Designing an antibody against a bacterial glutaredoxin

An arginine at the end of a helix was the centrepiece of this site on a glutaredoxin from a Deltaproteobacteria bacterium. The binder was an antibody Fv. All structures and binding effects below were computed, not observed.

Target: MARVTMYTTTVCPFCMQAKRLLRERGISYEEINVETDASLRDEMISRAAGRRTVPQIFIDDAHVGGYVELRALADRGGLAHLP

Starting binder: VH: EVQLVQSGAEVKKPGASVKVSCKASGYNINDYLIYWVRQAPGQGLEWIGEIIPSFGYINFNEKFKSRATLTVDTSTSTAYLELSSLRSEDTAVYYCARGSYFKYWGQGTLVTVSS VL: DIQMTQSPSSLSASVGDRVTITCKASQNILKYLAWFQQKPGKAPKGLIYSASTLQSGVPSRFSGSGSGTDFTLTISSLQPEDFATYYCQQYLRAPLTFGQGTKVEIK

Predicted structure:
């Protein structure tokens, strides 16, 4: 199973950038589209400590944040070991 | 060889501003995140903030958000930390460091704030 | 914010001793933990990243372990040049936070 989970909506520029960042590095991820599912949106908000925006990105159960936070983690070298 | 070389020591009065420079060589400064850390005399390390030069993203420790500015001048390969409204508790050695596992650090810049 | 707590705050040990320093995170940080050594008057020096990966040029007597919230730095046989203060730091998420440091003094 993918270690990275990303909550998204269908039209979401930062979601597209996050996916591109992961794909360019060969990192698999699971996408959970919350656009029409209130229970998935509530799940995202709960896991993201109240954040309501997309994307919300997790590695295993650890919260990374959105695209900007993922990009910062990448720049710190934190994505080099992910499958 | 990658190097980060910082500007010299500064003595400031309370209420003034300071701008510390960090010149990068041996790589393209746009390619890596730069972060800033300070250390008051006899104290531990405190993260101030970070900048992703190619994206323009800046993130601060909340403690410094209202007083700190991070910039990068790519034409001179130099990062800057500016801290305003200085207080005596801002007396510290200020370090820049490059991302990618934090291998490369500047030598530090002592800023002394005294009346 | 993710808090990092080191223990002990200081210790005294003899050359050749095995030294263990612990670092606890307030939240799961997976393996996004770095260890630094700092000697008086010098910039911090990276020892370990990803909890257990040695930086190049770091002697093999240093090792790191742990994941999640509990992490350990071990010096298997303390040398005179290891007299320093050691810091852990999480780098999963900003604000990046350091432990308060552990000063290692040689008897």
């Amino acid at each position: 199973m993918a270690r990275v989970t990303m909550y998204t909506t269908t039209v979401c520029p930062f979601c597209m950038q996050a996916k591109r960042l992961l794909r360019e590095r060969g990192i698999s991820y699971e996408e959970i589209n919350v656009e029409t599912d209130a229970s998935l949106r509530d799940e995202m908000i709960s896991r993201a400590a109240g954040r309501r925006t997309v994307p919300q990105i997790f590695i295993d159960d650890a919260h990374v944040g959105g695209y900007v936070e993922l990009r910062a983690l990448a720049d710190r070298g934190g994505l080099a070991h992910l499958p | 060889e990658v190097q980060l070389v910082q500007s010299g020591a500064e003595v400031k009065k309370p209420g003034a501003s300071v701008k510390v420079s960090c010149k990068a060589s041996g790589y393209n400064i746009n390619d890596y995140l730069i972060y800033w850390v300070r250390q008051a005399p006899g104290q531990g390390l405190e993260w101030i903030g970070e900048i992703i030069p190619s994206f323009g993203y800046i993130n601060f420790n909340e403690k410094f958000k209202s007083r700190a500015t991070l910039t990068v001048d790519t034409s001179t390969s130099t990062a800057y930390l500016e801290l305003s409204s200085l207080r005596s508790e801002d007396t510290a050695v200020y370090y820049c460091a490059r991302g990618s596992y934090f291998k490369y650090w500047g030598q530090g810049t002592l800023v002394t704030v005294s009346s | 914010d993710i808090q990092m707590t080191q223990s002990p705050s200081s210790l005294s040990a003899s050359v050749g001793d095995r030294v263990t320093i612990t670092c606890k995170a307030s939240q799961n940080i997976l393996k996004y933990l770095a260890w630094f050594q700092q000697k008086p008057g010098k910039a911090p020096k990276g020892l370990i990243y990803s909890a257990s990966t040695l930086q190049s040029g770091v002697p093999s007597r240093f090792s790191g372990s742990g994941s999640g919230t509990d992490f350990t730095l071990t010096i298997s046989s303390l040398q005179p040049e290891d007299f320093a203060t050691y810091y852990c730091q999480q780098y999963l998420r900003a604000p990046l936070t350091f432990g308060q440091g552990t000063k290692v003094e040689i008897k």

Numbering is sequential along each chain, not by an antibody scheme. Binder residues are labelled heavy-chain or light-chain, and unlabelled residues belong to the target.

In the starting model, that arginine, R76, formed a salt bridge with heavy-chain E50 and met the third hypervariable loop (CDR3) of both chains. The heavy chain covered the helix from Y67 to D75, while the light chain reached I59, A62, H63 and L73. Each round was compared with the baseline, the best design up to that point.

1. A first look at heavy-chain L33G/Y101E/F102E predicted weaker binding, so the baseline stayed. Glycine gave up the leucine's packing on A72 and D75, and heavy-chain E102 lost the phenylalanine's contact with R76. Heavy-chain E101 gained a hydrogen bond to H81, but that apparently could not repay the lost nonpolar surface.

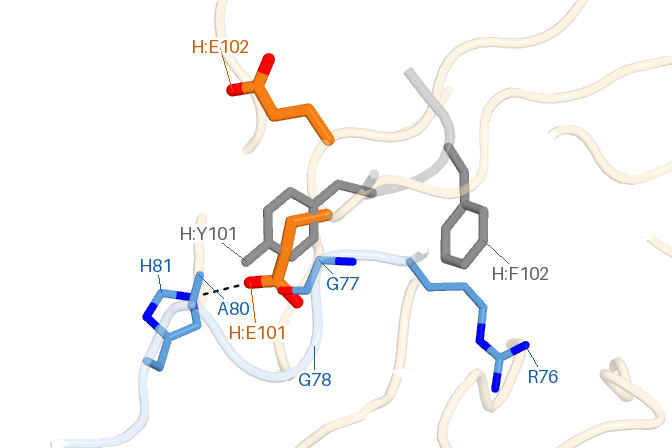
Heavy-chain Y101E/F102E near R76, G77 and H81, with old side chains gray, new ones orange and target residues blue. These views use one predicted model apiece and draw its polar contacts as dashes; the text counts only contacts that most of the models share.

2. Heavy-chain Y57W with light-chain R93K, compared with the baseline, gave much looser predicted binding and was dropped. The tryptophan kept V68 and added F14. The lysine traded a hydrogen bond to the H63 backbone for another to that histidine, but lay close to R51. Repulsion between those positive charges may have contributed.

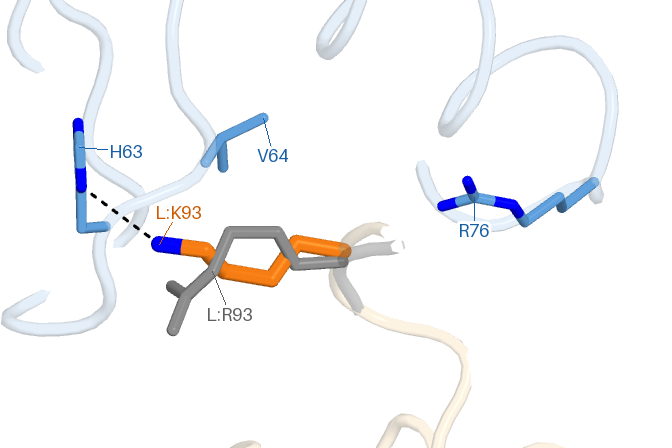
Light-chain R93K beside H63, V64 and R76.

3. Our model suggested that light-chain L30V/Y91L hindered recognition, and the pair was discarded. The shorter valine left I59 and A62 for D60, a poor partner for a hydrocarbon. Light-chain L91 kept its backbone hydrogen bond to R76 but lost the ring's packing. Both losses plausibly mattered.

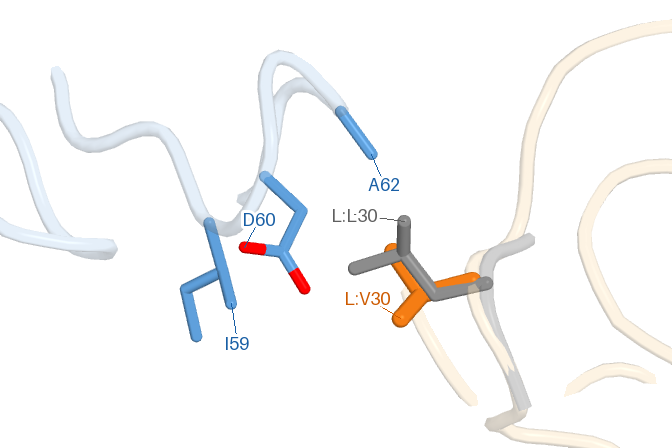
Light-chain L30V beside I59, D60 and A62.

4. Heavy-chain I52W with light-chain S50T was predicted to hurt binding badly and was rejected. The variant could not be placed reliably on the target. The isoleucine had rested on R71 and A72, whereas the serine only grazed H81. Crowding by tryptophan against the helix was one untested explanation.

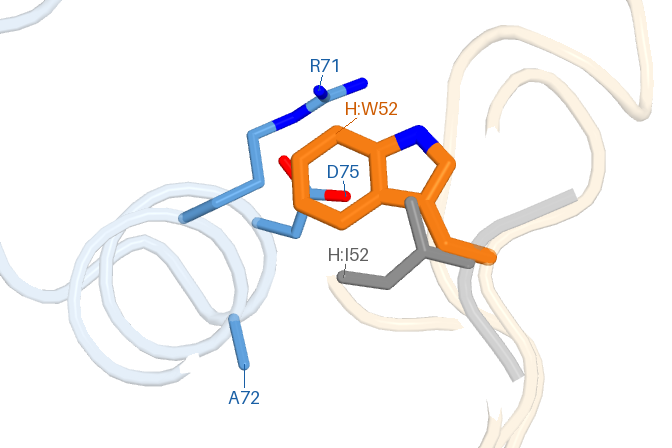
Heavy-chain I52W laid onto the earlier design's pose, near R71, A72 and D75.

5. Introduced into the baseline, heavy-chain I52L/G99N was a large predicted setback and was not kept. Again no dependable binding arrangement emerged. Leucine branches differently from isoleucine, and asparagine added bulk where glycine had skimmed D75, but the two effects could not be separated.

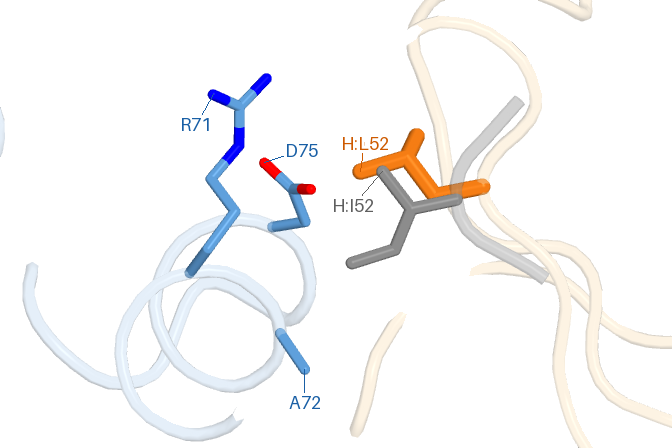
Heavy-chain I52L with R71, A72 and D75.

6. On a quick assessment, heavy-chain G99R/Y101M seemed to weaken predicted binding severely, and the baseline stood. The tyrosine had packed on G77 and hydrogen-bonded to the R76 and G77 backbones. With the variant's placement uncertain, disruption of CDR3 by replacing its glycine was only a possibility.

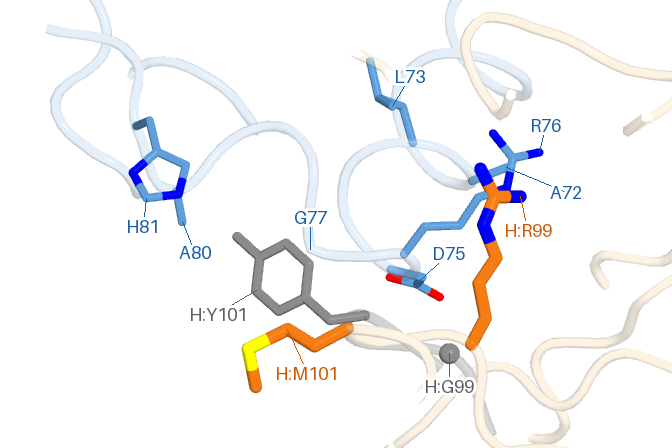
Heavy-chain G99R/Y101M laid onto the earlier design's pose, near D75, R76 and G77.

7. Relative to the baseline, heavy-chain Y57F with light-chain Y32W gave looser predicted binding and was set aside. The phenylalanine still covered V68, and the tryptophan kept the tyrosine's contacts while adding L82. However, light-chain L30 lost I59 and A62, perhaps because the larger ring displaced it.

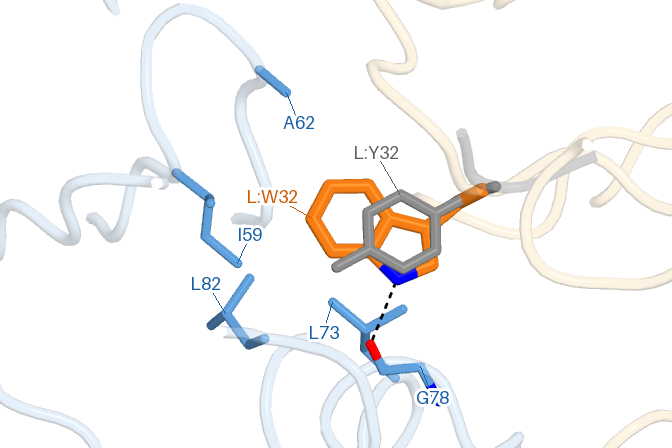
Light-chain Y32W among I59, A62, L73, G78 and L82.

8. The model suggested that heavy-chain S54T with light-chain Y91F/L92Y greatly hindered recognition, so none was retained. The original serine had hydrogen-bonded to R71, and both light-chain positions had bonded to R76 through their backbones. No trustworthy complex was obtained to show which mutation was responsible.

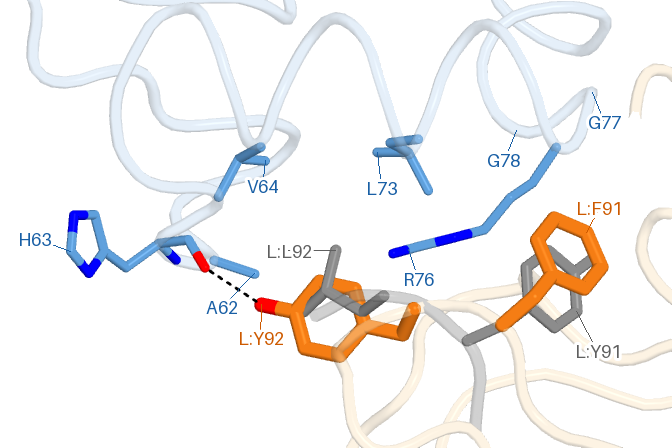
Light-chain Y91F/L92Y near H63, V64, L73 and R76.

9. Light-chain N28P/Y32F/L96M was predicted to neither help nor hurt binding, leaving the baseline unchanged. Without its hydroxyl, light-chain F32 lost the hydrogen bond to the G78 backbone but still packed on I59 and L73 and reached L79 and H81. Methionine preserved the R76 contact, and proline, like asparagine, only brushed A62. That hydrogen bond therefore looked dispensable.

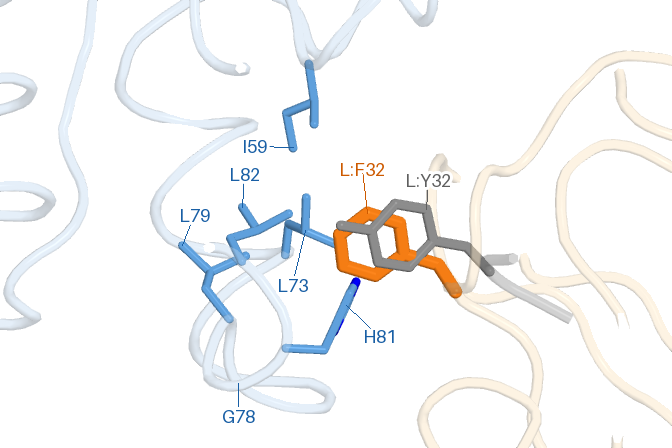
Light-chain Y32F among I59, L73, G78, L79 and H81.

10. Placed in this binder, light-chain Y32F/Y91F improved predicted binding and became the baseline. Light-chain F32 packed on I59, L73 and G78, while light-chain F91 kept its hold on R76 and added L73. Burying a hydroxyl costs its interactions with water, so plain rings may have suited this nonpolar patch. Each mutation had appeared earlier without a gain, in different company, and neither could take sole credit.

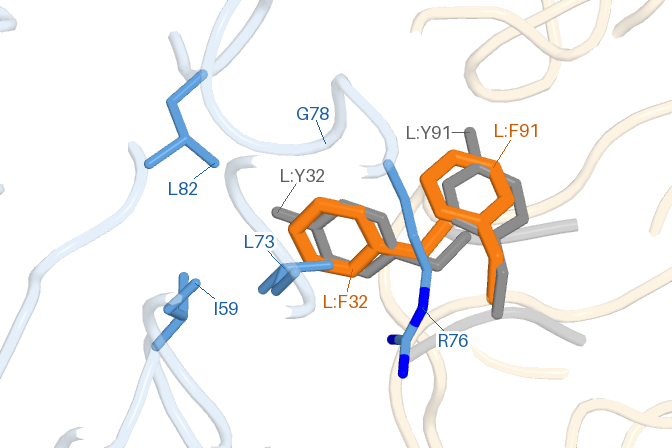
Light-chain Y32F/Y91F against I59, L73, R76 and G78.

11. At a glance, heavy-chain I52S/F102L with light-chain R93Y seemed neutral for predicted binding, and it was not adopted. The serine gave up packing on R71, A72 and D75, and the leucine lost R76, while the tyrosine kept the hydrogen bond to the H63 backbone. New contacts, from heavy-chain Y35 to R76 and light-chain S50 to H81, may have compensated.

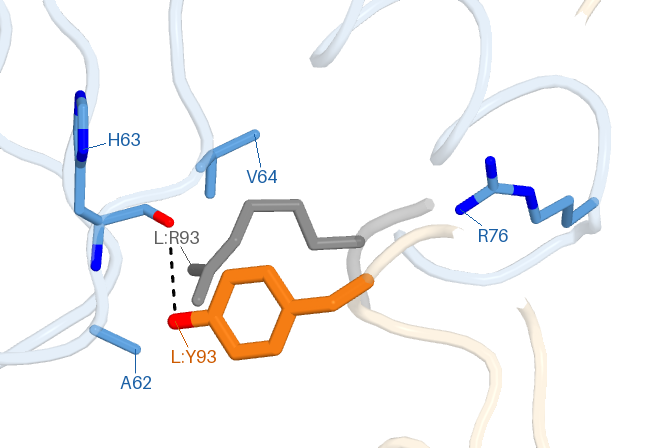
Light-chain R93Y near A62, H63 and V64.

12. Set against the baseline, heavy-chain F55T with light-chain L30N/A94V loosened predicted binding and was dropped. Threonine lost the ring's packing on Y67, V68 and R71. Asparagine exchanged I59 and A62 for a hydrogen bond to D60, echoing the valine of round 3, and light-chain position 94 stayed peripheral. Lost packing was the likely cost.

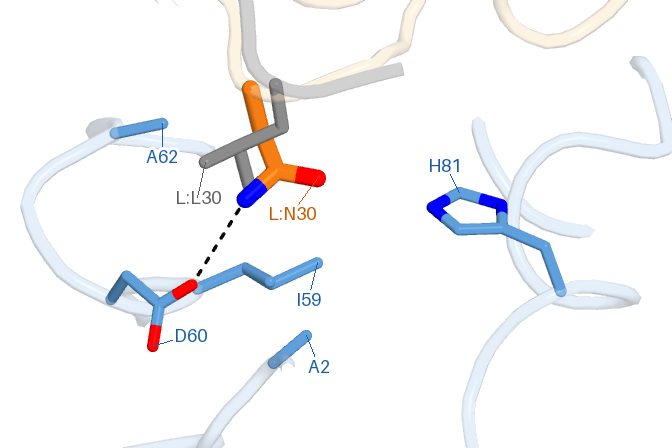
Light-chain L30N near I59, D60 and A62.

13. Modelling suggested that heavy-chain S100D/Y101R with light-chain A94F strongly hindered recognition, and the set was rejected. The backbone hydrogen bond to D75 passed from heavy-chain position 100 to 101, which lost its own bond to R76. Heavy-chain I52 also left R71 and A72, while the phenylalanine hardly reached R76. An aspartate beside D75 and an arginine near R76 may have shifted the loop through repulsion.

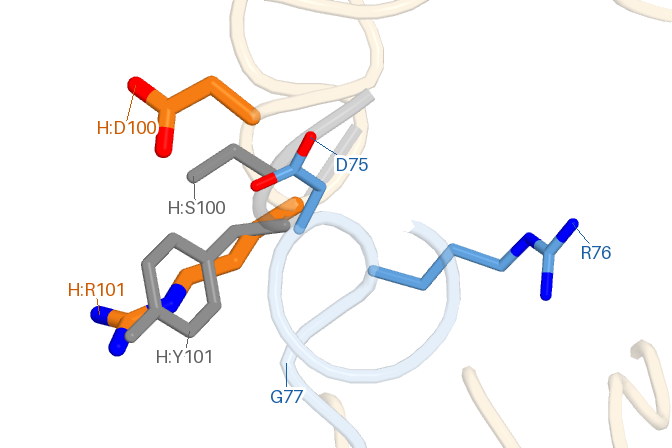
Heavy-chain S100D/Y101R near D75, R76 and G77, with the old binder laid onto the new pose.

14. Heavy-chain F102D with light-chain F32Y/L92Y was computed to hurt binding greatly and was discarded. The variant had no reliable position on the target. It removed a ring from R76 and restored a hydroxyl near I59 and L73. Light-chain L92Y had also featured in round 8, making a poor fit there a reasonable but unproven suspicion.

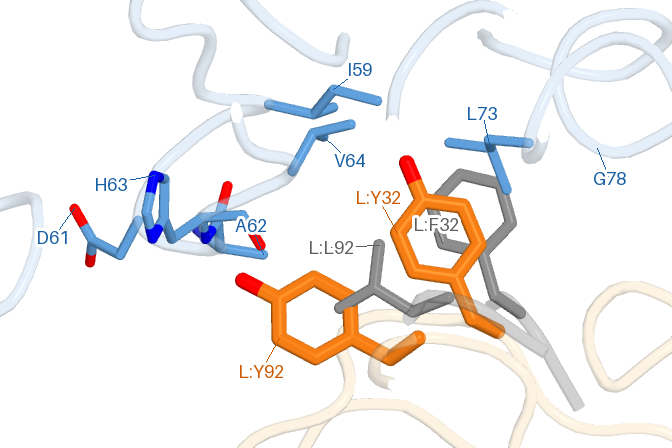
Light-chain F32Y/L92Y laid onto the earlier design's pose, near I59, A62, H63 and L73.

15. Added to the binder, heavy-chain Y32K/F55E was a predicted improvement and became the baseline. Glutamate gave up V68 but still packed on Y67 and R71, adding a hydrogen bond to the former and a salt bridge to the latter. Unlike the threonine of round 12, it apparently offered both reach and complementary charge. The lysine only grazed D75, but the backbones of heavy-chain D31 and L33 gained hydrogen bonds to R71 and D75, so it may have helped indirectly. Heavy-chain S54 lost its bond to R71, and light-chain L92 its bond to R76.

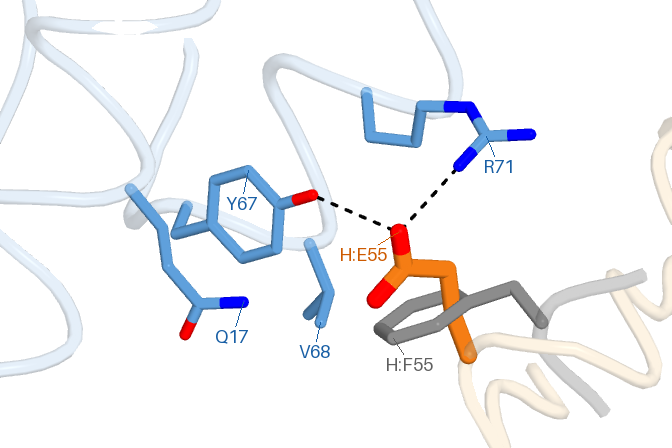
Heavy-chain F55E beside Y67, V68 and R71.

16. A brief check of heavy-chain G99K with light-chain R93L/L96M predicted weaker binding, so the baseline held. Leucine could not supply the arginine's side-chain hydrogen bond to the H63 backbone, a plausible cost. The lysine gained nothing at D75, and methionine again preserved the packing on R76.

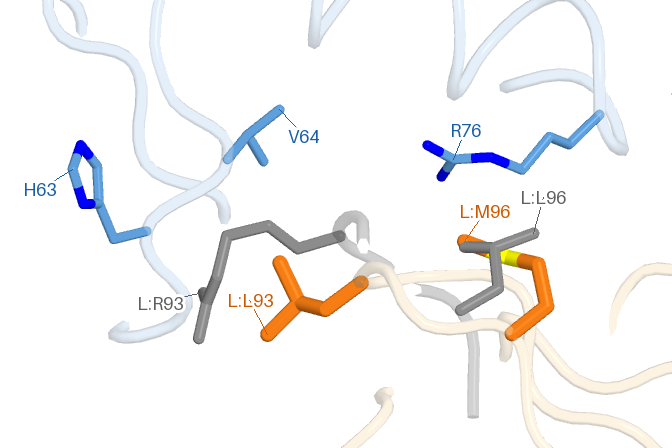
Light-chain R93L/L96M near H63, V64 and R76.

17. Light-chain L30I/K31N/T53F, compared with the baseline, produced tighter predicted binding and was carried forward. Isoleucine retained I59 and A62 and added P83. The other two positions had made no lasting contact, but now asparagine hydrogen-bonded to the H81 backbone and phenylalanine packed on that histidine. Light-chain Y49 also gained a hydrogen bond to H81. Together they probably helped by extending the interface over the target's C-terminal tail.

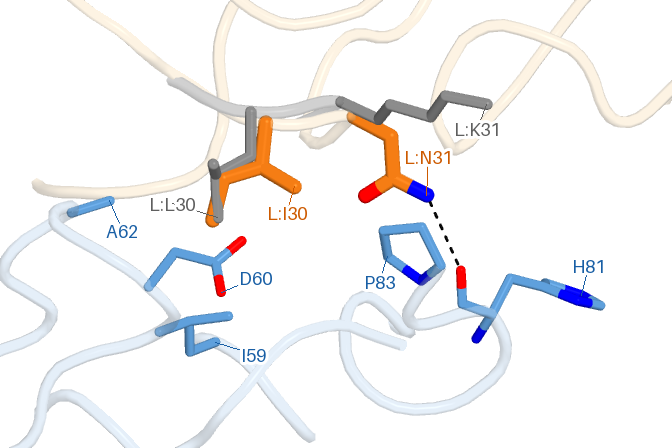
Light-chain L30I/K31N near I59, A62, H81 and P83.

18. Our model indicated that heavy-chain L33Q with light-chain L92M hindered recognition, and the pair was not kept. Glutamine still touched D75 but lost the packing on A72 and the backbone bond to D75, and heavy-chain D31 lost its backbone bond to R71. Methionine packed on A62, which leucine had only brushed, but this apparently did not offset the losses.

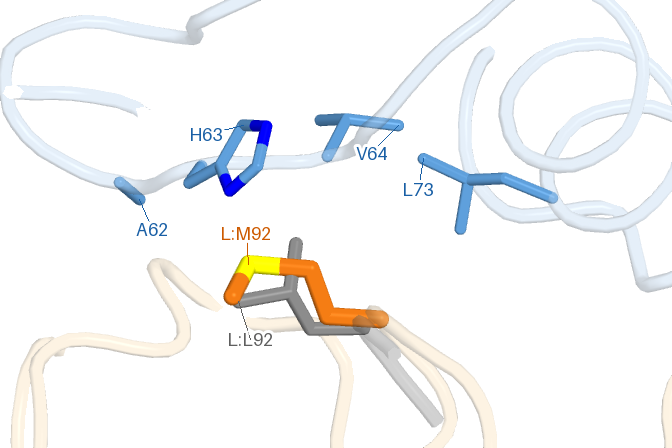
Light-chain L92M near A62, H63, V64 and L73.

The best design overall came from round 17, combining heavy-chain Y32K/F55E with light-chain L30I/K31N/Y32F/T53F/Y91F. Its interface was modelled with confidence, and its predicted binding was far better than the starting binder's.

Final binder: VH: EVQLVQSGAEVKKPGASVKVSCKASGYNINDKLIYWVRQAPGQGLEWIGEIIPSEGYINFNEKFKSRATLTVDTSTSTAYLELSSLRSEDTAVYYCARGSYFKYWGQGTLVTVSS VL: DIQMTQSPSSLSASVGDRVTITCKASQNIINFLAWFQQKPGKAPKGLIYSASFLQSGVPSRFSGSGSGTDFTLTISSLQPEDFATYYCQQFLRAPLTFGQGTKVEIK

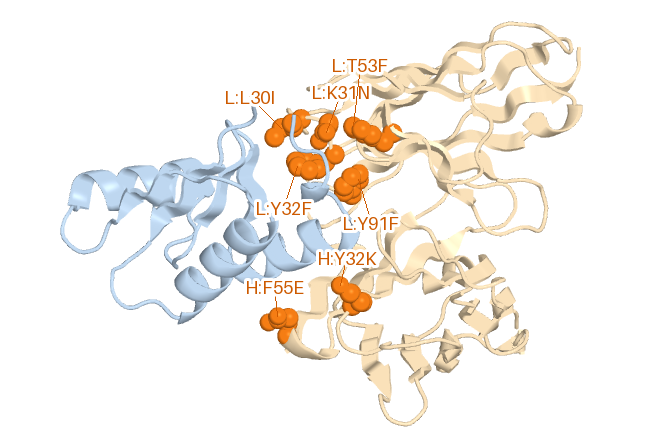
The whole final complex, with the target pale blue, the binder pale orange and side chains that differ from the start as orange spheres.

What did this target want? The predictions favored enclosing R76 with an acid at heavy-chain E50, packing from heavy-chain F102 and light-chain F91 and L96, and backbone hydrogen bonds from heavy-chain Y101 and light-chain F91. Along the helix, they favored acids at heavy-chain positions 31 and 55 for R71, leucine at heavy-chain 33 against A72, and tyrosine at heavy-chain 57 over V68. The patch around I59, A62 and L73 suited isoleucine at light-chain 30 and phenylalanines at light-chain 32 and 91. The H63 backbone suited a hydrogen-bond donor at light-chain 93, and H81 suited asparagine at light-chain 31 with rings at light-chain 49 and 53.

The predictions disfavored variants that replaced heavy-chain G99 or L33, put charges at heavy-chain 100 to 102, or placed tryptophan or leucine at heavy-chain 52. They also disfavored those with valine or asparagine at light-chain 30, tyrosine at light-chain 92, or a lysine near R51. Because every mutation came with others, these remain cautions about combinations, with no single residue proven at fault.